# Editing a minibinder against an HK97 gp10 family phage protein

The starting design is a helical minibinder of 76 residues, lying across several strands and adjoining loops of an HK97 gp10 family phage protein from a Polyangiaceae bacterium. All structures and binding effects here are computed, not measured.

Target: MPIRIPADVPKLVAREKREARVRKAQSDALERTKARAKALERAGAAEPARRALGFARALAKKLALPPGGIRIFVDHRGRCITRAWVMPDGSLYIQHVVQPFAVFNVHVRRKSDLLDKAPAHFIHALAAAIDSREVWKHVRENR

Starting binder: MDIEKLRELDIKVFEEVKGLSFEEKQEEGYKYMVKYFDENPEEIFYPQENLNIIAYFFRLVVESKTEEELIKKLYA

Backbone model:
């Protein structure tokens, strides 16, 4: 038996193609907007990240740090505790502990590790704590 | 990671929190997990999979209804 195609199928197909193109254009524009916002956020954190790593390297160079490093910062934000250690090699180790039971670590050896793997708000908070010398309160408490 | 030491700690924490509501157990379990990392700073260097195991063991403390259930899951 021959297959019959309903008479309105060509119009429905044409409409769907136009609507699909519109949806794709909107999705592409949204992705470009997200990518731009992310790039601006990353760029804004670049100098704070440089200062945080510079501090870590300077601290490790000036002090004989223990093998487990020294905790320099604790940030409490909502249901989350984020903590940073300076390691003897001048790297940072960042631990993110999220209620109820999630733990994430980031080992930062380079600025790009910090920019790509840590939240921008944490990078800014850490840099601000360094600038205000609040990190020395944490260093003294961890000794 | 000294997994047997972690198991022993979790059993002890279970007994300390077993009379609390579920929400209170979650809060106390979270505090004990944070304290665990404070008291064992070398644990911060473990691979992510080991950190997930530690967090899972503290979750088991909250989710288990009896000590027997907890022990069974800790040694599974």
């Amino acid at each position: 038996m021959p297959i019959r195609i309903p008479a309105d199928v060509p119009k429905l197909v044409a409409r769907e193609k136009r609507e699909a193109r519109v949806r794709k254009a909107q999705s592409d524009a949204l992705e470009r907007t997200k990518a731009r916002a992310k790039a601006l956020e990353r760029a804004g954190a670049a100098e704070p990240a440089r200062r945080a790593l510079g501090f870590a390297r300077a601290l490790a160079k000036k002090l004989a740090l223990p093998p487990g490093g020294i905790r320099i910062f604790v940030d409490h934000r909502g249901r989350c505790i984020t903590r940073a250690w300076v390691m003897p090699d001048g790297s940072l180790y960042i631990q993110h502990v999220v209620q109820p039971f999630a733990v994430f670590n980031v080992h930062v050896r380079r600025k790009s590790d910090l920019l790509d793997k840590a939240p921008a708000h944490f990078i800014h908070a850490l840099a601000a704590a360094i600038d205000s010398r609040e990190v020395w309160k944490h260093v003294r408490e961890n000794r | 990671m000294d997994i047997e030491k972690l198991r022993e700690l979790d059993i002890k924490v279970f007994e300390e929190v077993k009379g609390l509501s579920f929400e209170e157990k979650q809060e106390e379990g979270y505090k004990y997990m944070v304290k665990y990392f404070d008291e064992n700073p070398e644990e911060i260097f473990y691979p992510q999979e080991n950190l997930n195991i530690i967090a899972y063991f503290f979750r088991l403390v909250v989710e288990s209804k009896t000590e027997e259930e907890l022990i069974k899951k800790l040694y599974a």

On binder helix 2, Y30 and V34 rest against target I81, M33 and F37 cover target V103, and D38 forms salt bridges with target R71 and R83. Helix 3 places I44 and F45 near target W85, M87 and Y93. Helix 4 gathers A55, F58, R59 and V62 around target F101, while its Q48 hydrogen bonds to the backbone of target V103.

Each mutant is made from, and compared with, the best design so far, called the incumbent. All edits are to the binder.

## Helix 2 and its neighbours

If Y to F at position 30 were the only difference from the starting design, would binding remain the same?

Prediction: No, it would increase. Y30 packs against target I81, V97 and Q99 and hydrogen bonds to the V97 backbone. F30 gives up that bond, keeps the packing and adds target V98. This largely nonpolar patch seems to value the ring more than the hydroxyl. The mutant becomes the incumbent.

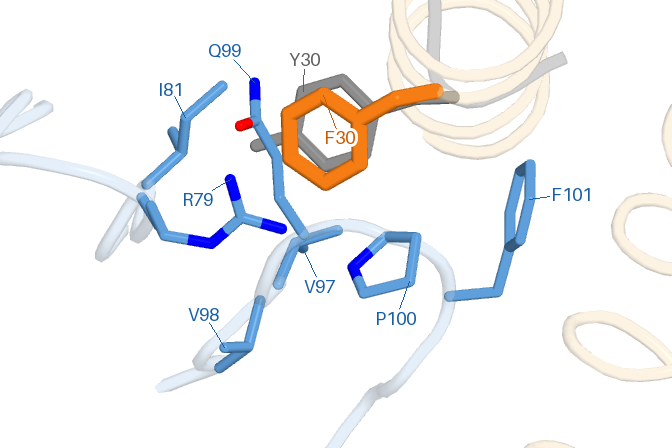
Y to F at position 30 beside target I81, V97, V98 and Q99, with the old side chain gray, the new one orange and target residues blue. Only one of the repeated predictions is pictured each time, with dashes for its possible hydrogen bonds; the discussion ignores those that don't recur across predictions.

Could you check whether M to F at position 33, with Q to L at position 48, gives the target a stronger partner?

Prediction: No, a far weaker one, with no reliable placement on the target. In the incumbent, M33 lies against target F101 and V103, and Q48 bonds to the V103 backbone. A rigid ring may fit poorly where methionine bends, and leucine's side chain cannot hydrogen bond. Either could be responsible.

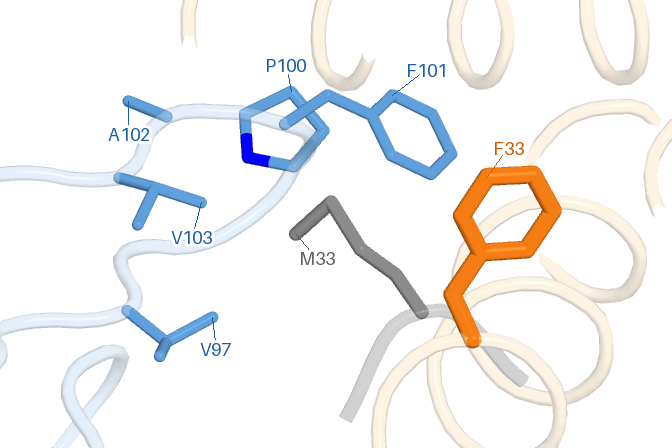
M to F at position 33, overlaid on the earlier design's pose near target F101 and V103.

What's the binding verdict on F to S at position 37 with Y to T at position 46?

Prediction: Strongly unfavorable, with much weaker binding and no trustworthy pose. F37 covers target V103, whereas Y46, in a binder loop, only grazes target N105. Small, polar serine plausibly leaves V103 exposed, though threonine could also disturb the loop.

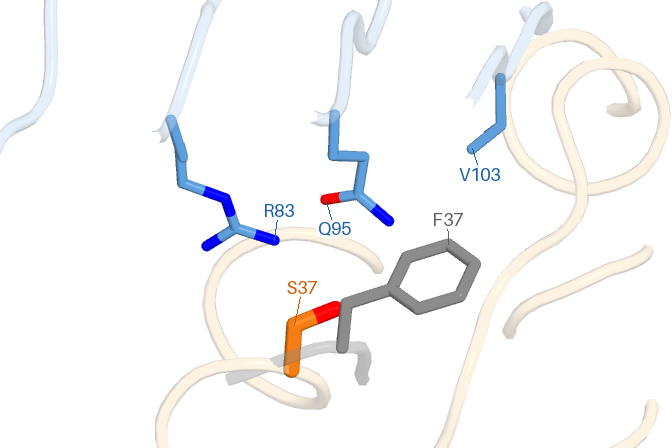
F to S at position 37, set onto the earlier design's pose near target R83, Q95 and V103.

Is binding lower or higher after D to E at position 38 and F to L at position 45?

Prediction: Much lower, and the complex cannot be modelled with confidence. D38 pairs with target R71 and R83, and F45 rests on target G68, M87 and Y93. Glutamate keeps the charge but is longer, which might misalign the salt bridges. Its share cannot be separated from leucine's.

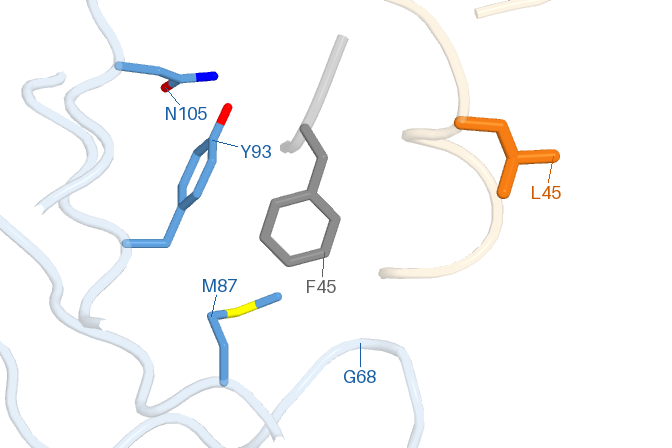
F to L at position 45, overlaid on the earlier design's pose near target G68, M87 and Y93.

With F to G at position 30 and N to V at position 52, would binding stay the same?

Prediction: No, it would fall sharply, leaving no dependable pose. Glycine removes the ring that covers target I81, V97, V98 and Q99, and tends to loosen helices. That seems the likelier cause, since N52 only brushes target V103.

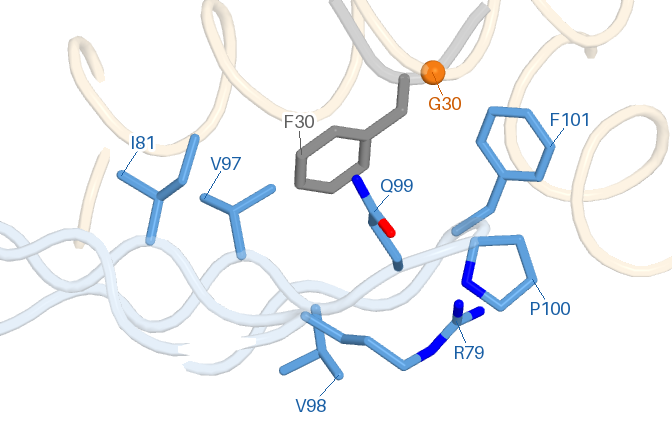
F to G at position 30, placed on the earlier design's pose beside target I81, V97 and Q99.

Does V to L at position 34, with I to Y at position 44, give the target a stronger partner?

Prediction: No, a roughly equivalent one. Position 34 shifts from target I81 to V97. Position 44 keeps target W85, trades Q95 for Y93, and moves its backbone hydrogen bond from target N105 to Y93. Binder F30 exchanges target V98 for P100, and binder R59 loses a bond to the target F101 backbone. Gains and losses appear to cancel, and the incumbent stays.

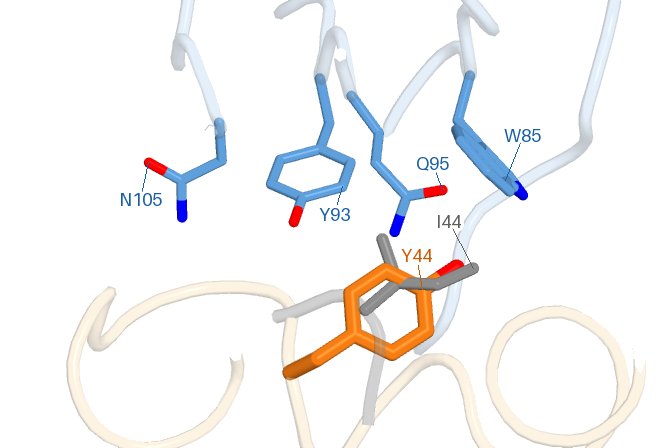
I to Y at position 44 among target W85, Y93, Q95 and N105.

How do F to L at position 37 and L to N at position 51 rate for binding?

Prediction: Favorable, with stronger binding. L37 keeps target V103 and also reaches V97, while N51, on helix 4, keeps V103 but lets go of target N105. Leucine may nestle against the valines better than a flat ring does, though neither edit is tested alone. Both are carried forward.

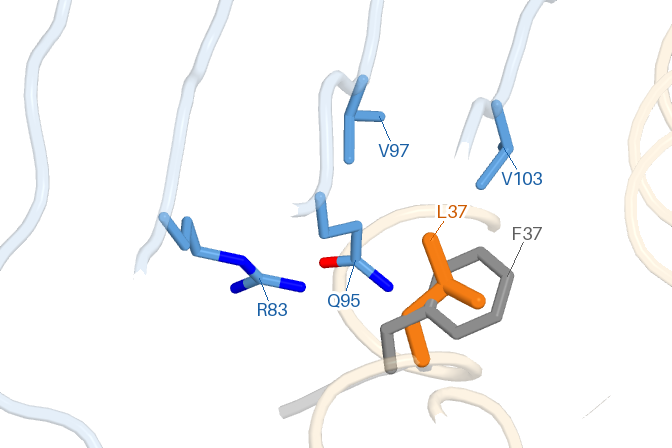
F to L at position 37 near target Q95, V97 and V103.

## Helix 3 and the loop that follows it

Is binding lower or higher after G to A at position 29 and Y to P at position 46?

Prediction: Higher. Where G29 scarcely reaches target F101, alanine's methyl group packs against it, and alanine also suits a helix better. P46 only skims target Y93, as Y46 did N105, but may stiffen the loop. Binder P41 gains target G68 and W85 as I44 leaves W85 and F45 leaves G68, and binder F30 adds target P100. Either edit may help, and both enter the incumbent.

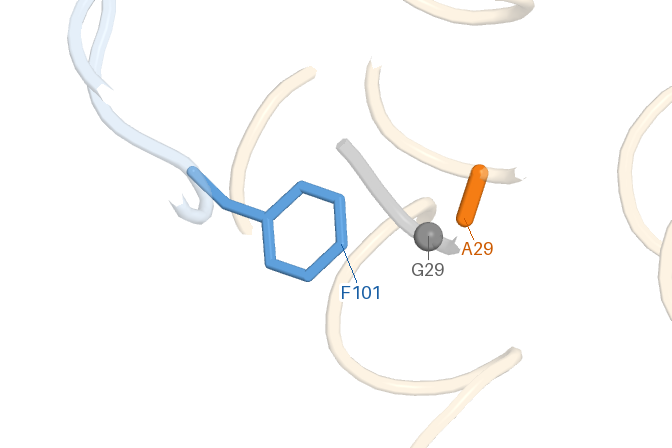
G to A at position 29 beside target F101.

If F to L at position 45 and R to K at position 59 were the only changes, would binding remain the same?

Prediction: No, it would decrease. The incumbent's F45 now spans target W85, M87, Y93, Q95 and N105. L45 keeps M87, Y93 and a backbone bond to Y93, and picks up G68, but drops the rest. K59 meets target F101 as R59 does. Binder V34 gains target I81, while binder P41 and E42 lose target G68 and P67. Reduced packing around helix 3 may matter, but the cause is not isolated.

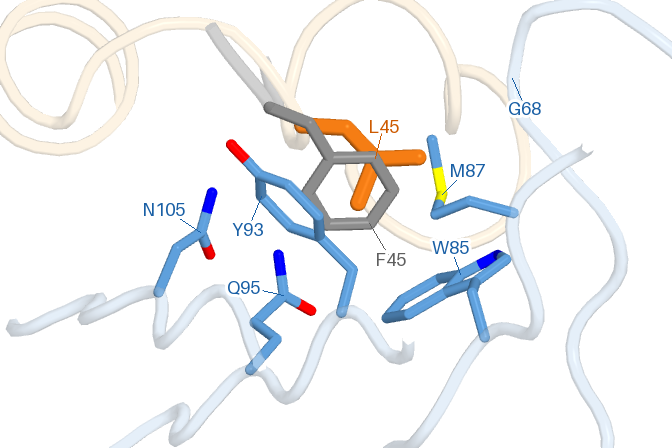
F to L at position 45 among target G68, W85, M87 and Y93.

Could you check whether L to V at position 37, with F to L at position 45, makes a stronger partner?

Prediction: No, a much weaker one. V37 loses target V97 and V103 and meets Q95 instead, while L45 holds only target M87 and Y93. Binder P41 and E42 again leave target G68 and P67. New contacts from binder Q26 to target P100 and F101, and from V34 to I81, apparently do not compensate. Valine may be too short here, and it is less at home in a helix.

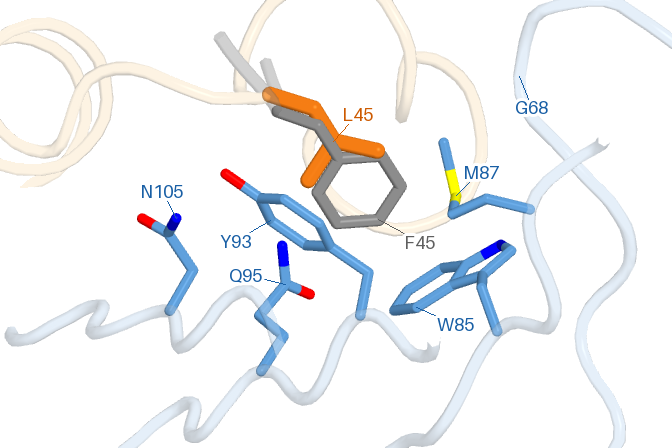
F to L at position 45 near target W85, M87, Y93 and Q95.

What's the verdict on M to K at position 33 with F to L at position 45?

Prediction: Very unfavorable, with far weaker binding and no convincing pose. Lysine brings a charge to where M33 lies against nonpolar target F101 and V103. Burying it is probably costly, and the preceding mutants with L45 do at least keep a pose.

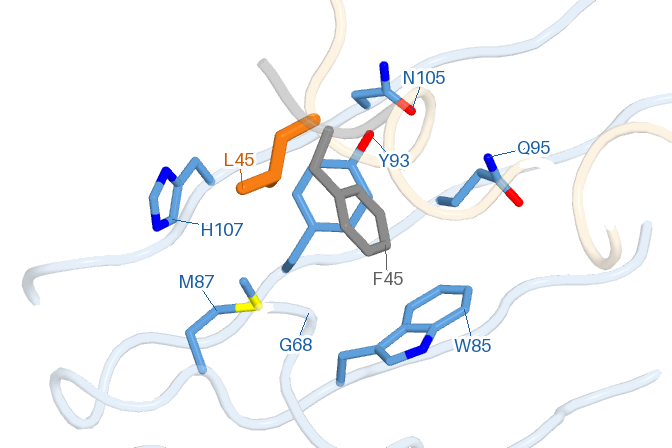
F to L at position 45 with target W85, M87, Y93 and N105 drawn.

Does binding go down or up after F to L at position 45 and P to S at position 47?

Prediction: Up. Here L45 retains target W85, M87, Y93 and Q95. It stops packing against target N105, but its backbone hydrogen bond moves there from Y93. Binder F30 loses target V98. Neither P47 nor S47 has a lasting contact with the target, so contacts alone do not explain the gain. Serine may relax the loop and let leucine settle, which would fit L45 faring worse whenever P47 is present. Both edits are kept.

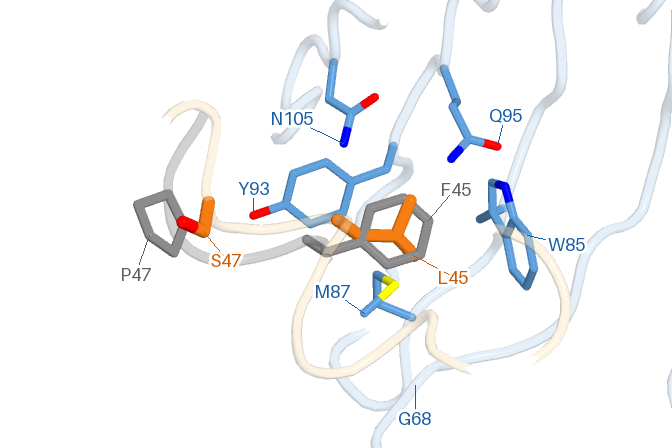
F to L at position 45 and P to S at position 47, with target W85, M87, Y93, Q95 and N105.

Would binding hold steady with L to F at position 37 and L to F at position 45?

Prediction: No, it would drop steeply. F37 keeps target V97 and V103 and adds Q95. F45 trades target Q95 for packing on N105 and loses its backbone bond to N105. Binder N51 gains a hydrogen bond to target Q95, and binder P41 leaves target W85. These shifts hardly explain so large a drop, though the restored rings may fit the reshaped interface poorly.

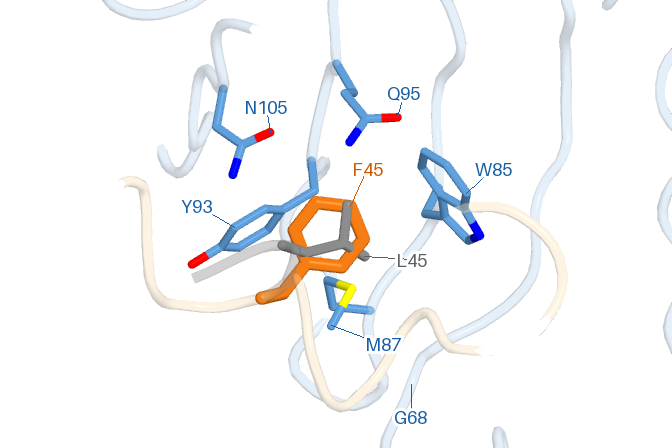
L to F at position 45 among target W85, M87, Y93 and N105.

## Around target V103 and F101

Does L to Y at position 37, with P to V at position 41, offer the target a stronger partner?

Prediction: No, a far weaker one. Y37 keeps target V103 but swaps V97 for Q95. V41 keeps target W85 and loses G68, which binder E42 picks up. Binder M33 comes off target V103, L45 comes off M87, and I44 loses its backbone bond to N105. Such scattered losses suggest that the bulkier ring, the loss of proline, or both, unseat the helices.

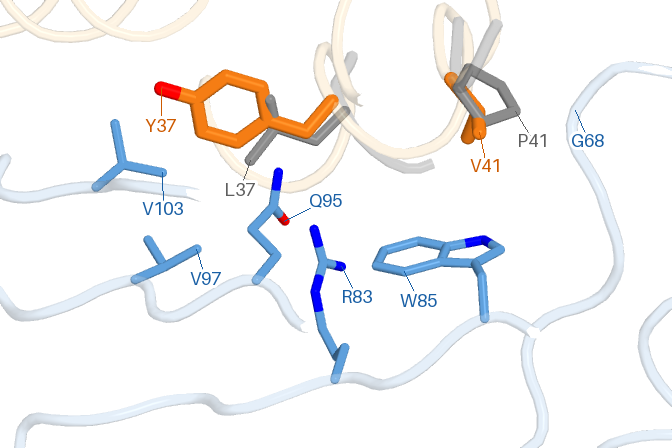
L to Y at position 37 and P to V at position 41 near target G68, W85, Q95, V97 and V103.

What's the binding verdict on L to G at position 45 with Q to R at position 48?

Prediction: Strongly unfavorable, with much weaker binding. G45 gives up the packing on target W85, M87, Y93 and Q95, and its backbone bond moves from target N105 to Y93. Q48 hydrogen bonds to the backbone of target V103 and N105, whereas R48 finds no stable contact. Binder I44 also loses its bond to target N105. Binder N51 gains one there and F30 regains target V98, but these seem small returns for the lost packing and bonds.

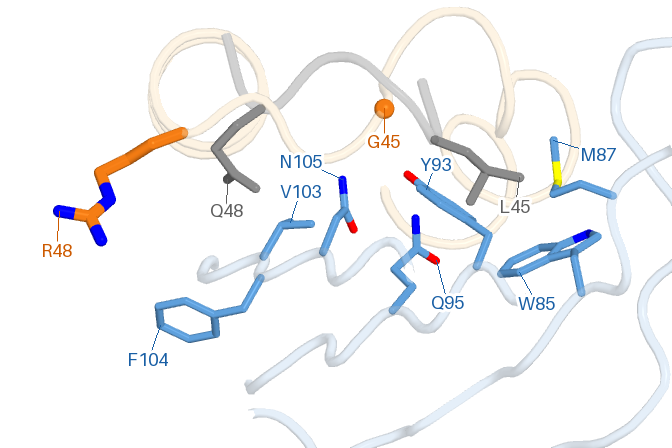
L to G at position 45 and Q to R at position 48 near target W85, M87, Y93, V103 and N105.

Is binding lower or higher after F to N at position 30 and V to W at position 62?

Prediction: Far lower, with no credible pose. Small, polar asparagine replaces the ring lying on target I81, V97, Q99 and P100, while tryptophan may crowd the spot where V62 meets target F101. The result echoes that of glycine at position 30, though both come with a second edit.

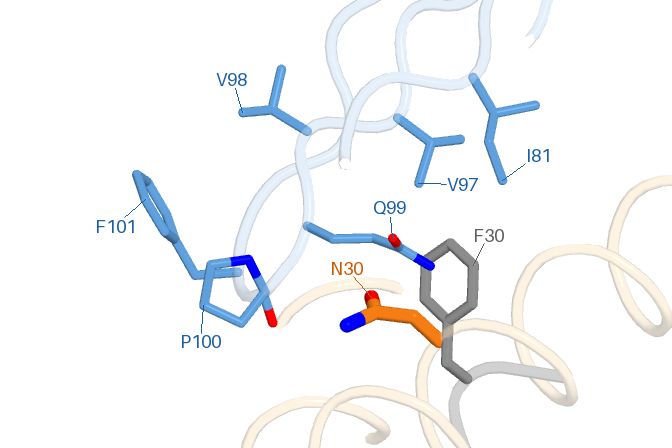
F to N at position 30 beside target I81, V97, Q99 and P100.

## What the target wants

The best design overall is the mutant that introduces L45 with S47, and it also carries A29, F30, L37, P46 and N51. It is predicted to bind far better than the start, with a confidently modelled interface.

Final binder: MDIEKLRELDIKVFEEVKGLSFEEKQEEAFKYMVKYLDENPEEILPSQENNNIIAYFFRLVVESKTEEELIKKLYA

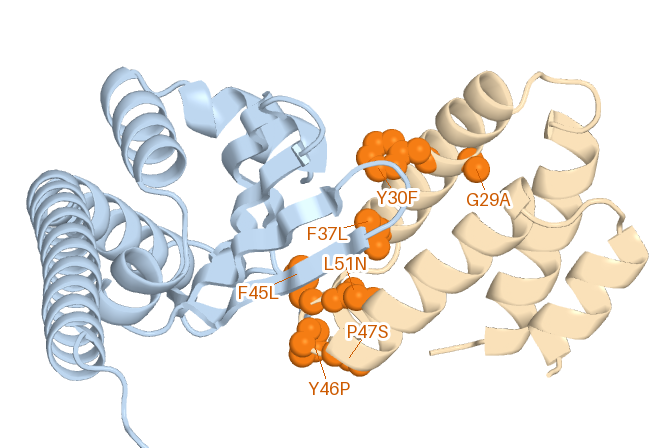
The whole final complex, with the target pale blue, the binder pale orange and side chains that differ from the start as orange spheres.

The predictions favor nonpolar side chains of well-matched size along binder helix 2. Phenylalanine at position 30 covers target I81, V97, Q99 and P100, and is the only edit tested alone. M33 and L37 cover target V103, while A29 and M33 join A55, F58, R59 and V62 of helix 4 around target F101.

On helix 3, the predictions favor P41 against target G68 and W85, and L45 against target W85, M87, Y93 and Q95, provided the binder loop has S47. Polar contacts complete the site: binder D38 pairs with target R71 and R83, Q48 bonds to the backbone of target V103 and N105, and the binder backbone at positions 44 and 45 bonds to target N105.

The predictions disfavor mutants with glycine or asparagine at position 30, lysine or phenylalanine at 33, anything tried other than leucine at 37, glutamate at 38, valine at 41, glycine at 45, leucine or arginine at 48, or tryptophan at 62. All of these come paired with another edit, so each is a caution rather than a rule.